# Nanobody substitutions at a mixed polar and aromatic site on an Rrf2 regulator

A surface that places carboxylates beside aromatic and aliphatic groups poses a double problem: a binder must cover the nonpolar patches without stranding charges away from water. The target here, an Rrf2-family transcriptional regulator from Corynebacterium, presents such a site across helices, a strand and loops. The binder is a 117-residue nanobody. All structures are modelled, and every binding outcome is a prediction drawn from them, not a measurement.

Target sequence: MNLTKFSDLGLRALMHMVGSGNARTTAREVAEAINAPRTHVSKVISRLTEFGIIDATRGRGGGITLVDGAEDYSVGAIVRFLEGPSPVIDCEHPHPCPFNVNCRLQHELAQAQEAFFASLDAVAIKDITPVRPQVPHQA

Starting nanobody: QWQLVESGGGLVQAGGSLRLSCTASGFTGIFIRMGWYRQTAGNEREWVAFIIHVGFIIYADSVKGRFTISRDNAKNTVYLQMNSLKPEDTAVYYCAAKARKTRTTSWGQGTPVTVSS

Predicted complex (target, then binder):
């Protein structure tokens, strides 16, 4: 079971923004901070704005910020939104599975997938955001 | 065009209950999030509870287990059921909403809630 890169980037962006004290920032600055392509980060920020955890502002002083209470948002809720309704296995590709009708394997894997998301529902963004660390000064 | 109209505030004794409502009069779109803030004299406005458009709900720690937010989509209304009220809950309560197509959060006028000991 792998999260998509899109969901990974979404969580990393939120962890960065929470960890930075929610100072106004930009998609470019977030992309630099999490070492990711700006175009991918811009797309995930747009989806998170649609989700309702990011506010985007325009004009003077434009940029992005987290909404109030964002650090308490459920990781599970966010991941469910970013992943969409994708099943664990693809019973149609590359070829339709001959056991597709009433498939016990598909049922059991769907339950396992739900258990995966359910375990994250109680986890808040603040719970996965590193404490603002002392930056190591290595020679 | 559209505006947020709050009601349900008032005076109640500690341990009592109030139900606030907020109706988005004239609105026909989708709210990204809708919920409640409160403000006590001399302090900044603090968030209380939100529903986001996919149905996810969050509460501030100070109200968890006592307050319940809900939504009636048919009436474009959000409710805040406030149970086990404490004097510390005394504040002006503001409805707040962010519509998909607006730039900023819209605010209601506020409804005072006083909890006497």
């Amino acid at each position: 079971m792998n999260l998509t890169k899109f969901s990974d980037l979404g969580l990393r962006a939120l962890m960065h923004m929470v960890g930075s004290g929610n100072a106004r920032t930009t998609a470019r600055e977030v992309a630099e901070a999490i070492n990711a392509p700006r175009t991918h980060v811009s797309k995930v920020i747009s989806r998170l704005t649609e989700f309702g955890i990011i506010d985007a502002t325009r004009g003077r002083g434009g940029g992005i910020t987290l909404v109030d209470g964002a650090e308490d948002y459920s990781v599970g809720a966010i991941v469910r939104f970013l992943e969409g309704p994708s099943p664990v296995i693809d019973c149609e590709h590359p070829h339709p599975c001959p056991f597709n009708v009433n498939c016990r394997l598909q049922h059991e894997l769907a339950q396992a997938q739900e258990a995966f998301f359910a375990s994250l529902d109680a986890v808040a963004i603040k719970d996965i955001t590193p404490v603002r660390p002392q930056v190591p000064h290595q020679a | 065009q559209w505006q947020l109209v709050e009601s349900g505030g008032g005076l109640v004794q500690a341990g009592g209950s109030l139900r606030l409502s907020c109706t988005a009069s004239g609105f026909t779109g989708i709210f990204i999030r809708m919920g409640w803030y409160r403000q006590t004299a001399g302090n900044e406005r603090e968030w209380v509870a939100f529903i986001i458009h996919v149905g996810f709900i969050i509460y501030a720690d100070s109200v968890k287990g006592r307050f319940t937010i809900s939504r009636d989509n048919a009436k474009n209304t959000v409710y805040l059921q406030m149970n086990s009220l404490k004097p510390e809950d005394t504040a002006v309560y503001y409805c707040a909403a962010k519509a998909r197509k607006t730039r900023t959060t819209s605010w209601g006028q506020g409804t005072p809630v006083t909890v006497s000991s």

Residues are numbered sequentially along each chain, not by an antibody scheme. In the starting model, the binder's CDR2 loop lies against target Phe51, Tyr73, Ala77 and Phe81, while CDR1 reaches target Asp55 and Val67. The binder's framework residues Tyr37 and Trp47 meet the target loop around Asp68.

## 1. R33Y and F50N

The first design combines R33Y and F50N. Binder Arg33, in CDR1, forms a salt bridge with target Asp55 and rests against Val67, while binder Phe50, in CDR2, grazes target Asp68. Computationally, the binder carrying both substitutions binds very unfavorably compared with the starting design.

No reliable pose emerges, so the new contacts are unknown. Loss of the positive charge is a plausible cause, but the two substitutions cannot be judged separately.

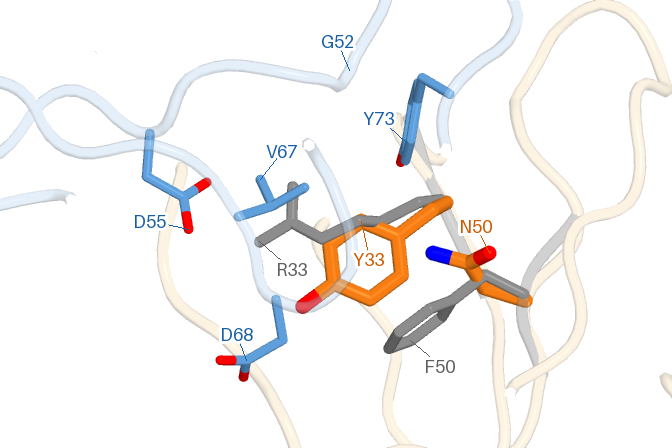
R33Y and F50N are overlaid on the earlier pose, with old side chains in gray, new ones in orange and target residues, including Asp55, Val67 and Asp68, in blue. These views use one predicted model apiece and draw its polar contacts as dashes; the discussion ignores those that don't recur across predictions.

## 2. I58Q

Binder Ile58, in CDR2, sits against target Gly69 and Tyr73. If I58Q is introduced, the predicted verdict for binding is severe impairment.

The model cannot place this design with confidence. Glutamine probably suits the spot poorly because it brings a long, flexible, polar side chain where a compact hydrocarbon meets the tyrosine.

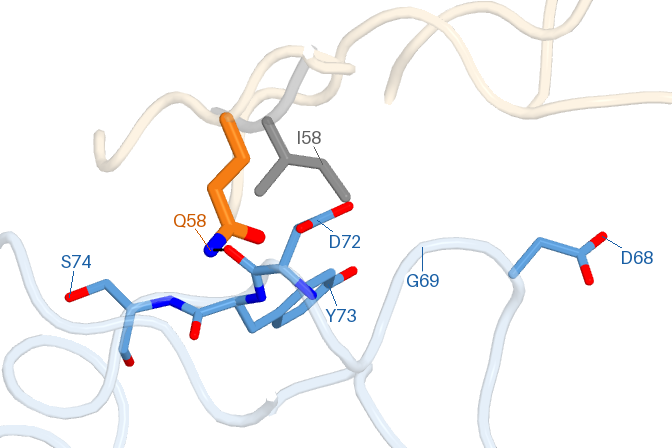
I58Q is shown with target Gly69, Asp72 and Tyr73.

## 3. F56V and I58T

F56V and I58T shrink two CDR2 side chains. Binder Phe56 covers target Tyr73, Ser74 and Ala77, next to the patch that binder Ile58 occupies. Following these substitutions, the modelled complex is less stable, and the starting design is retained.

The pose is uncertain, although reduced nonpolar coverage could explain the decline. The penalty is milder than for I58Q, perhaps because threonine keeps the β-branched shape of isoleucine.

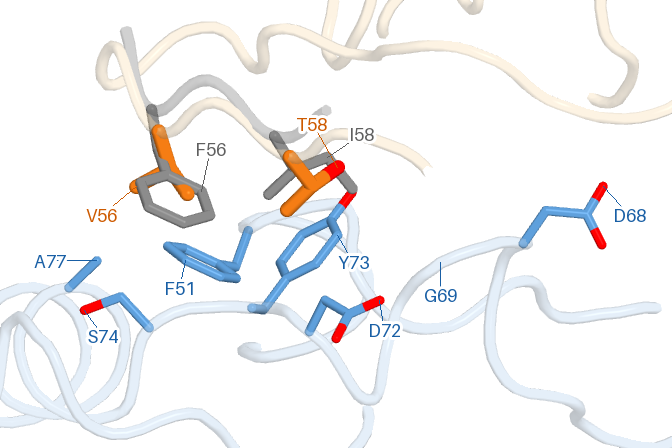
F56V and I58T appear beside target Gly69, Tyr73, Ser74 and Ala77.

## 4. R33K

R33K keeps a positive charge at the binder position that contacts target Asp55 and Val67. Predicted engagement of the target wanes sharply relative to the best design so far.

No dependable contacts can be assigned, but this single substitution suggests that charge is insufficient. Lysine lacks the reach of arginine and its flat guanidinium group, which can donate hydrogen bonds to several partners.

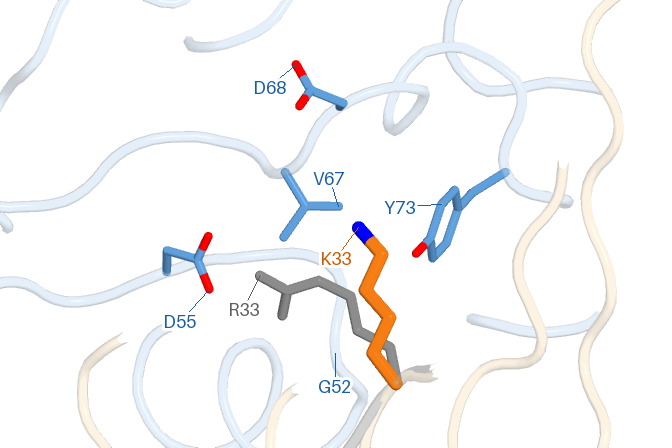
R33K is overlaid on the earlier pose near target Gly52, Asp55 and Val67.

## 5. R33F and R103Y

R33F replaces the binder's partner for target Asp55, and R103Y replaces a CDR3 arginine that only brushes target Ala56 and Arg58. When both enter the binder, computed affinity falls steeply.

The binding geometry is unresolved. Phenylalanine cannot pair with a carboxylate, which makes position 33 the likelier cause, though R103Y may contribute.

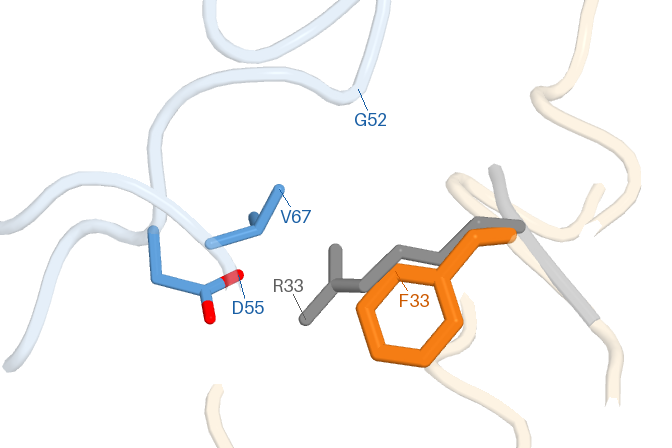
R33F is superimposed on the earlier pose with target Gly52, Asp55 and Val67.

## 6. F56G and R103F

F56G removes the binder ring that lies on target Tyr73, Ser74 and Ala77, while R103F alters the marginal contact with target Ala56 and Arg58. One would expect this design to bind far more weakly than the best design so far.

No trustworthy pose is available. Glycine may both strip away packing surface and loosen CDR2, but its effect is not isolated.

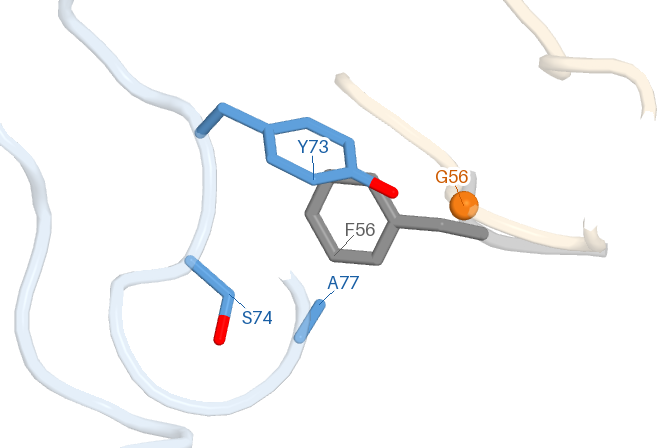
F56G is shown with target Tyr73, Ser74 and Ala77.

## 7. I58L and R103Y

I58L moves the branch point of the binder side chain facing target Gly69 and Tyr73, and R103Y changes the arginine at the interface rim. Computationally, the pair binds much less favorably than the best design so far.

The model settles on no clear arrangement. Leucine is about as hydrophobic as isoleucine, so if position 58 is responsible, shape probably matters there. R103Y could also account for the loss.

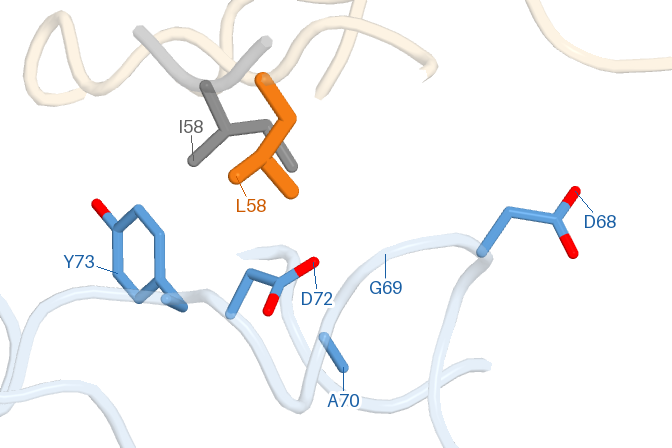
I58L appears beside target Gly69, Asp72 and Tyr73.

## 8. F50Y and R103L

F50Y adds a hydroxyl to the binder ring that skims target Asp68, and R103L removes the charge near target Ala56 and Arg58. If both are introduced, the predicted verdict is impairment.

The new contacts cannot be read reliably. The hydroxyl might crowd the target loop, but the faint original contacts do not explain the result.

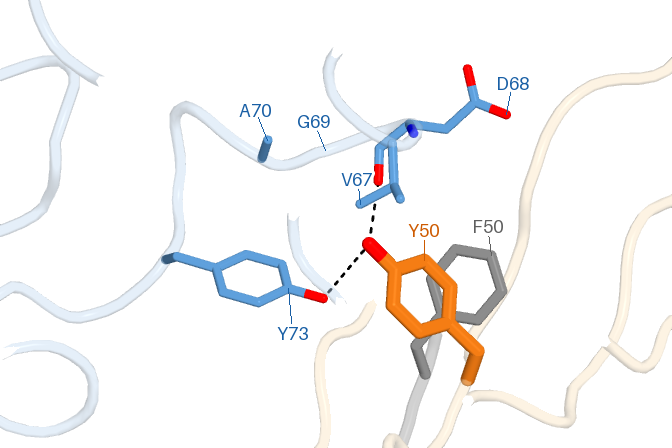
F50Y is shown with target Val67, Asp68 and Tyr73.

## 9. I58R and K98S

I58R places a long cation at the binder position against target Gly69 and Tyr73. K98S shortens a CDR3 lysine that has no persistent target contact. Following these substitutions, the modelled complex is far less stable, and the starting sequence remains the best design so far.

Without a credible pose, the reason is tentative. Arginine may be too large and polar for position 58, despite the acidic target residues nearby.

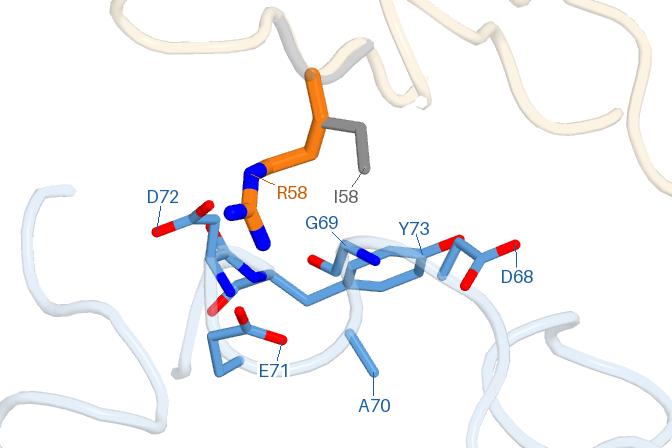
I58R is overlaid on the earlier pose near target Gly69, Glu71, Asp72 and Tyr73.

## 10. V54L

V54L lengthens a CDR2 side chain that touches target Phe51 and Phe81. Predicted engagement of the target intensifies greatly, and V54L is carried forward.

Binder Leu54 now rests on target Ala77, and neighboring contacts shift. Binder His53 meets target Phe51, while binder Phe56 leaves target Tyr73. Binder Arg33 exchanges its salt bridge for hydrogen bonds to target Tyr73 and the Asp68 backbone. Leucine probably fills the nonpolar helical surface better, though the gain may also reflect this wider rearrangement.

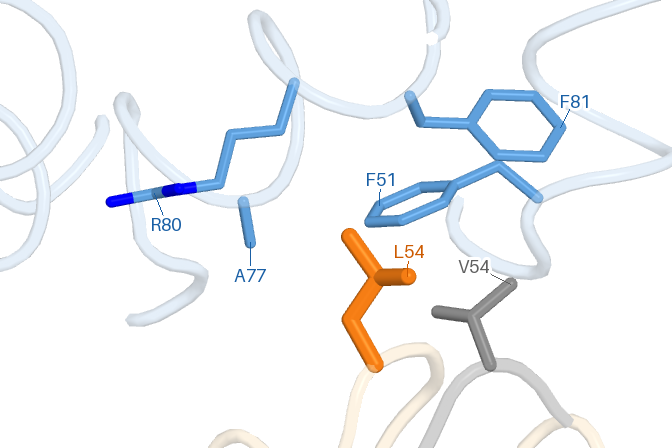
V54L appears among target Phe51, Ala77, Arg80 and Phe81.

## 11. I52N and I58V

I52N and I58V alter two CDR2 isoleucines. In the V54L design, binder Ile52 contacts target Tyr73, and binder Ile58 contacts target Gly69, Asp72 and Tyr73. When both substitutions are added, computed affinity rises, and both are kept.

Binder Asn52 forms a hydrogen bond to the target Phe51 backbone, and binder Val58 stays against target Asp72 and Tyr73. Binder Arg33 gives up its previous hydrogen bonds, regains target Asp55 and bonds to the Gly52 backbone. Binder His53 trades its contact with target Phe51 for a hydrogen bond to Glu50. This polar network may underlie the gain, with valine preserving β-branched packing, but neither substitution can be credited alone.

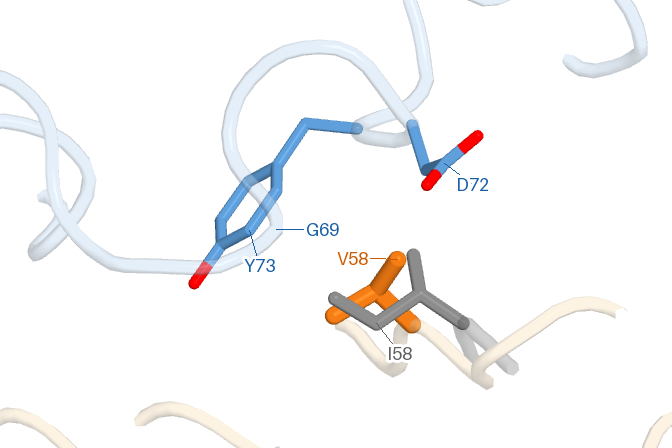
I58V is shown with target Gly69, Asp72 and Tyr73.

## 12. R33K and N52S

R33K changes the binder residue now contacting target Gly52, Asp55 and Val67, and N52S shortens the one bonded to the target Phe51 backbone. One would expect this design to bind much more weakly than the best design so far.

Its placement is uncertain. Both replacements may fall short of their partners, although R33K is damaging by itself in design 4, so the cost of serine is unknown.

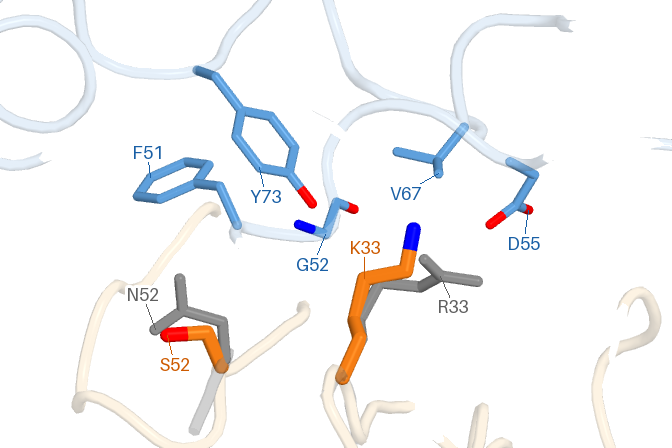
R33K and N52S are overlaid on the earlier pose near target Phe51, Gly52 and Asp55.

## 13. I32Q and R33H

I32Q replaces a CDR1 residue that lightly touches the target from Thr49 to Gly52. R33H replaces its neighbor, the partner of target Gly52, Asp55 and Val67. Computationally, this binder compares very unfavorably with the best design so far.

No convincing pose results. Histidine is short and mostly neutral, so it probably cannot reproduce the arginine contacts. The role of I32Q is unresolved.

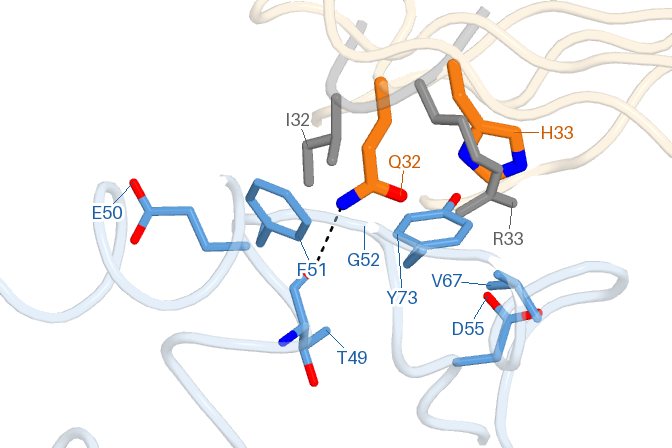
I32Q and R33H appear with target Glu50, Phe51, Gly52 and Asp55.

## 14. I57K and T102A

I57K, in CDR2, and T102A, in CDR3, change binder residues that make no lasting contact with the target. If both are introduced, the predicted verdict is improvement, and the pair is carried forward.

Neither new side chain steadily touches the target, but binder Phe50 now lies against target Val67. An indirect effect on loop conformation is possible, though the contacts establish neither the mechanism nor which substitution matters.

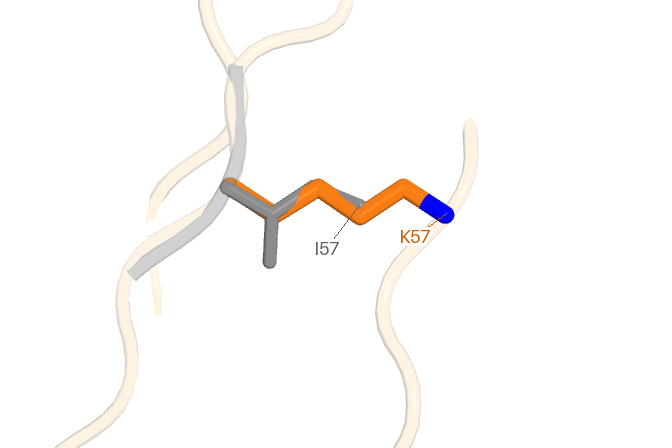
I57K is shown with no target residue close enough to be drawn.

## 15. R33F

R33F, made alone, puts an aromatic ring in place of the binder arginine that contacts target Gly52, Asp55 and Val67. Following this substitution, the modelled complex is far less stable than that of the best design so far, and Arg33 is retained.

The pose is again indeterminate. A phenyl ring might still cover Val67, but it offers neither charge nor hydrogen bonds, which probably explains the loss.

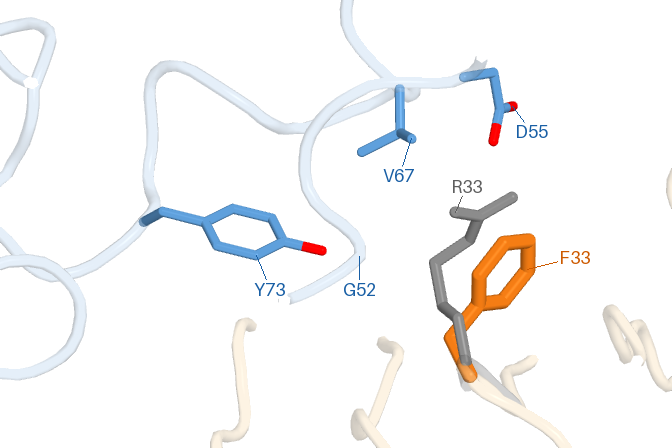
R33F is overlaid on the earlier pose near target Gly52, Asp55, Val67 and Tyr73.

## The highest-ranked design

Design 14 ranks best overall. It carries I52N, V54L, I57K, I58V and T102A, has a confidently modelled interface, and is predicted to bind far better than the starting nanobody.

Final sequence: QWQLVESGGGLVQAGGSLRLSCTASGFTGIFIRMGWYRQTAGNEREWVAFINHLGFKVYADSVKGRFTISRDNAKNTVYLQMNSLKPEDTAVYYCAAKARKARTTSWGQGTPVTVSS

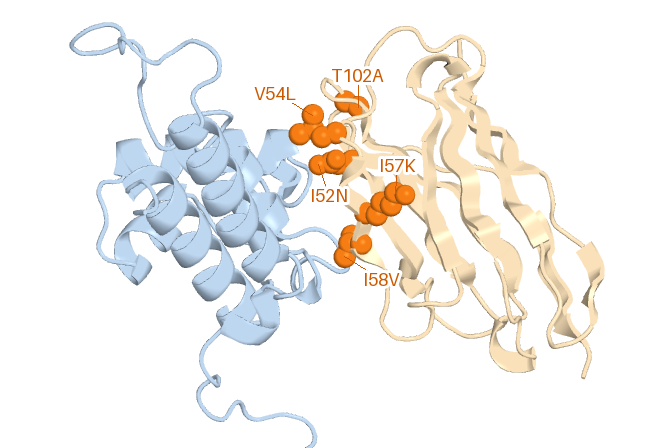
The whole final complex is shown with the target in pale blue, the binder in pale orange and side chains that differ from the start as orange spheres.

## What the predictions favor

On the polar side of the site, the predictions favor arginine at binder position 33, where it reaches target Asp55, Val67 and the Gly52 backbone. Binder Asn52 supplies a hydrogen bond to the target Phe51 backbone, and binder His53 and Arg100 engage target Glu50.

On the nonpolar side, they favor leucine over valine at binder position 54, against target Phe81 in the final model. They also favor binder Phe56 over target Phe51 and Ala77, and a compact, β-branched hydrocarbon at binder position 58 against target Asp72 and Tyr73. Binder Phe50 covers target Val67.

The binder framework contributes too, although its positions are untested. Its Tyr37 and Trp47 hold the target loop at Asp68, and its Asp61 pairs with target Lys126 while lying close to the like charge of target Asp72.

The predictions argue against replacing binder Arg33, even with lysine, and against long polar side chains at position 58. Shrinking Phe56 and altering Phe50 or Arg103 in the binder also appear unfavorable, but that evidence comes only from paired substitutions.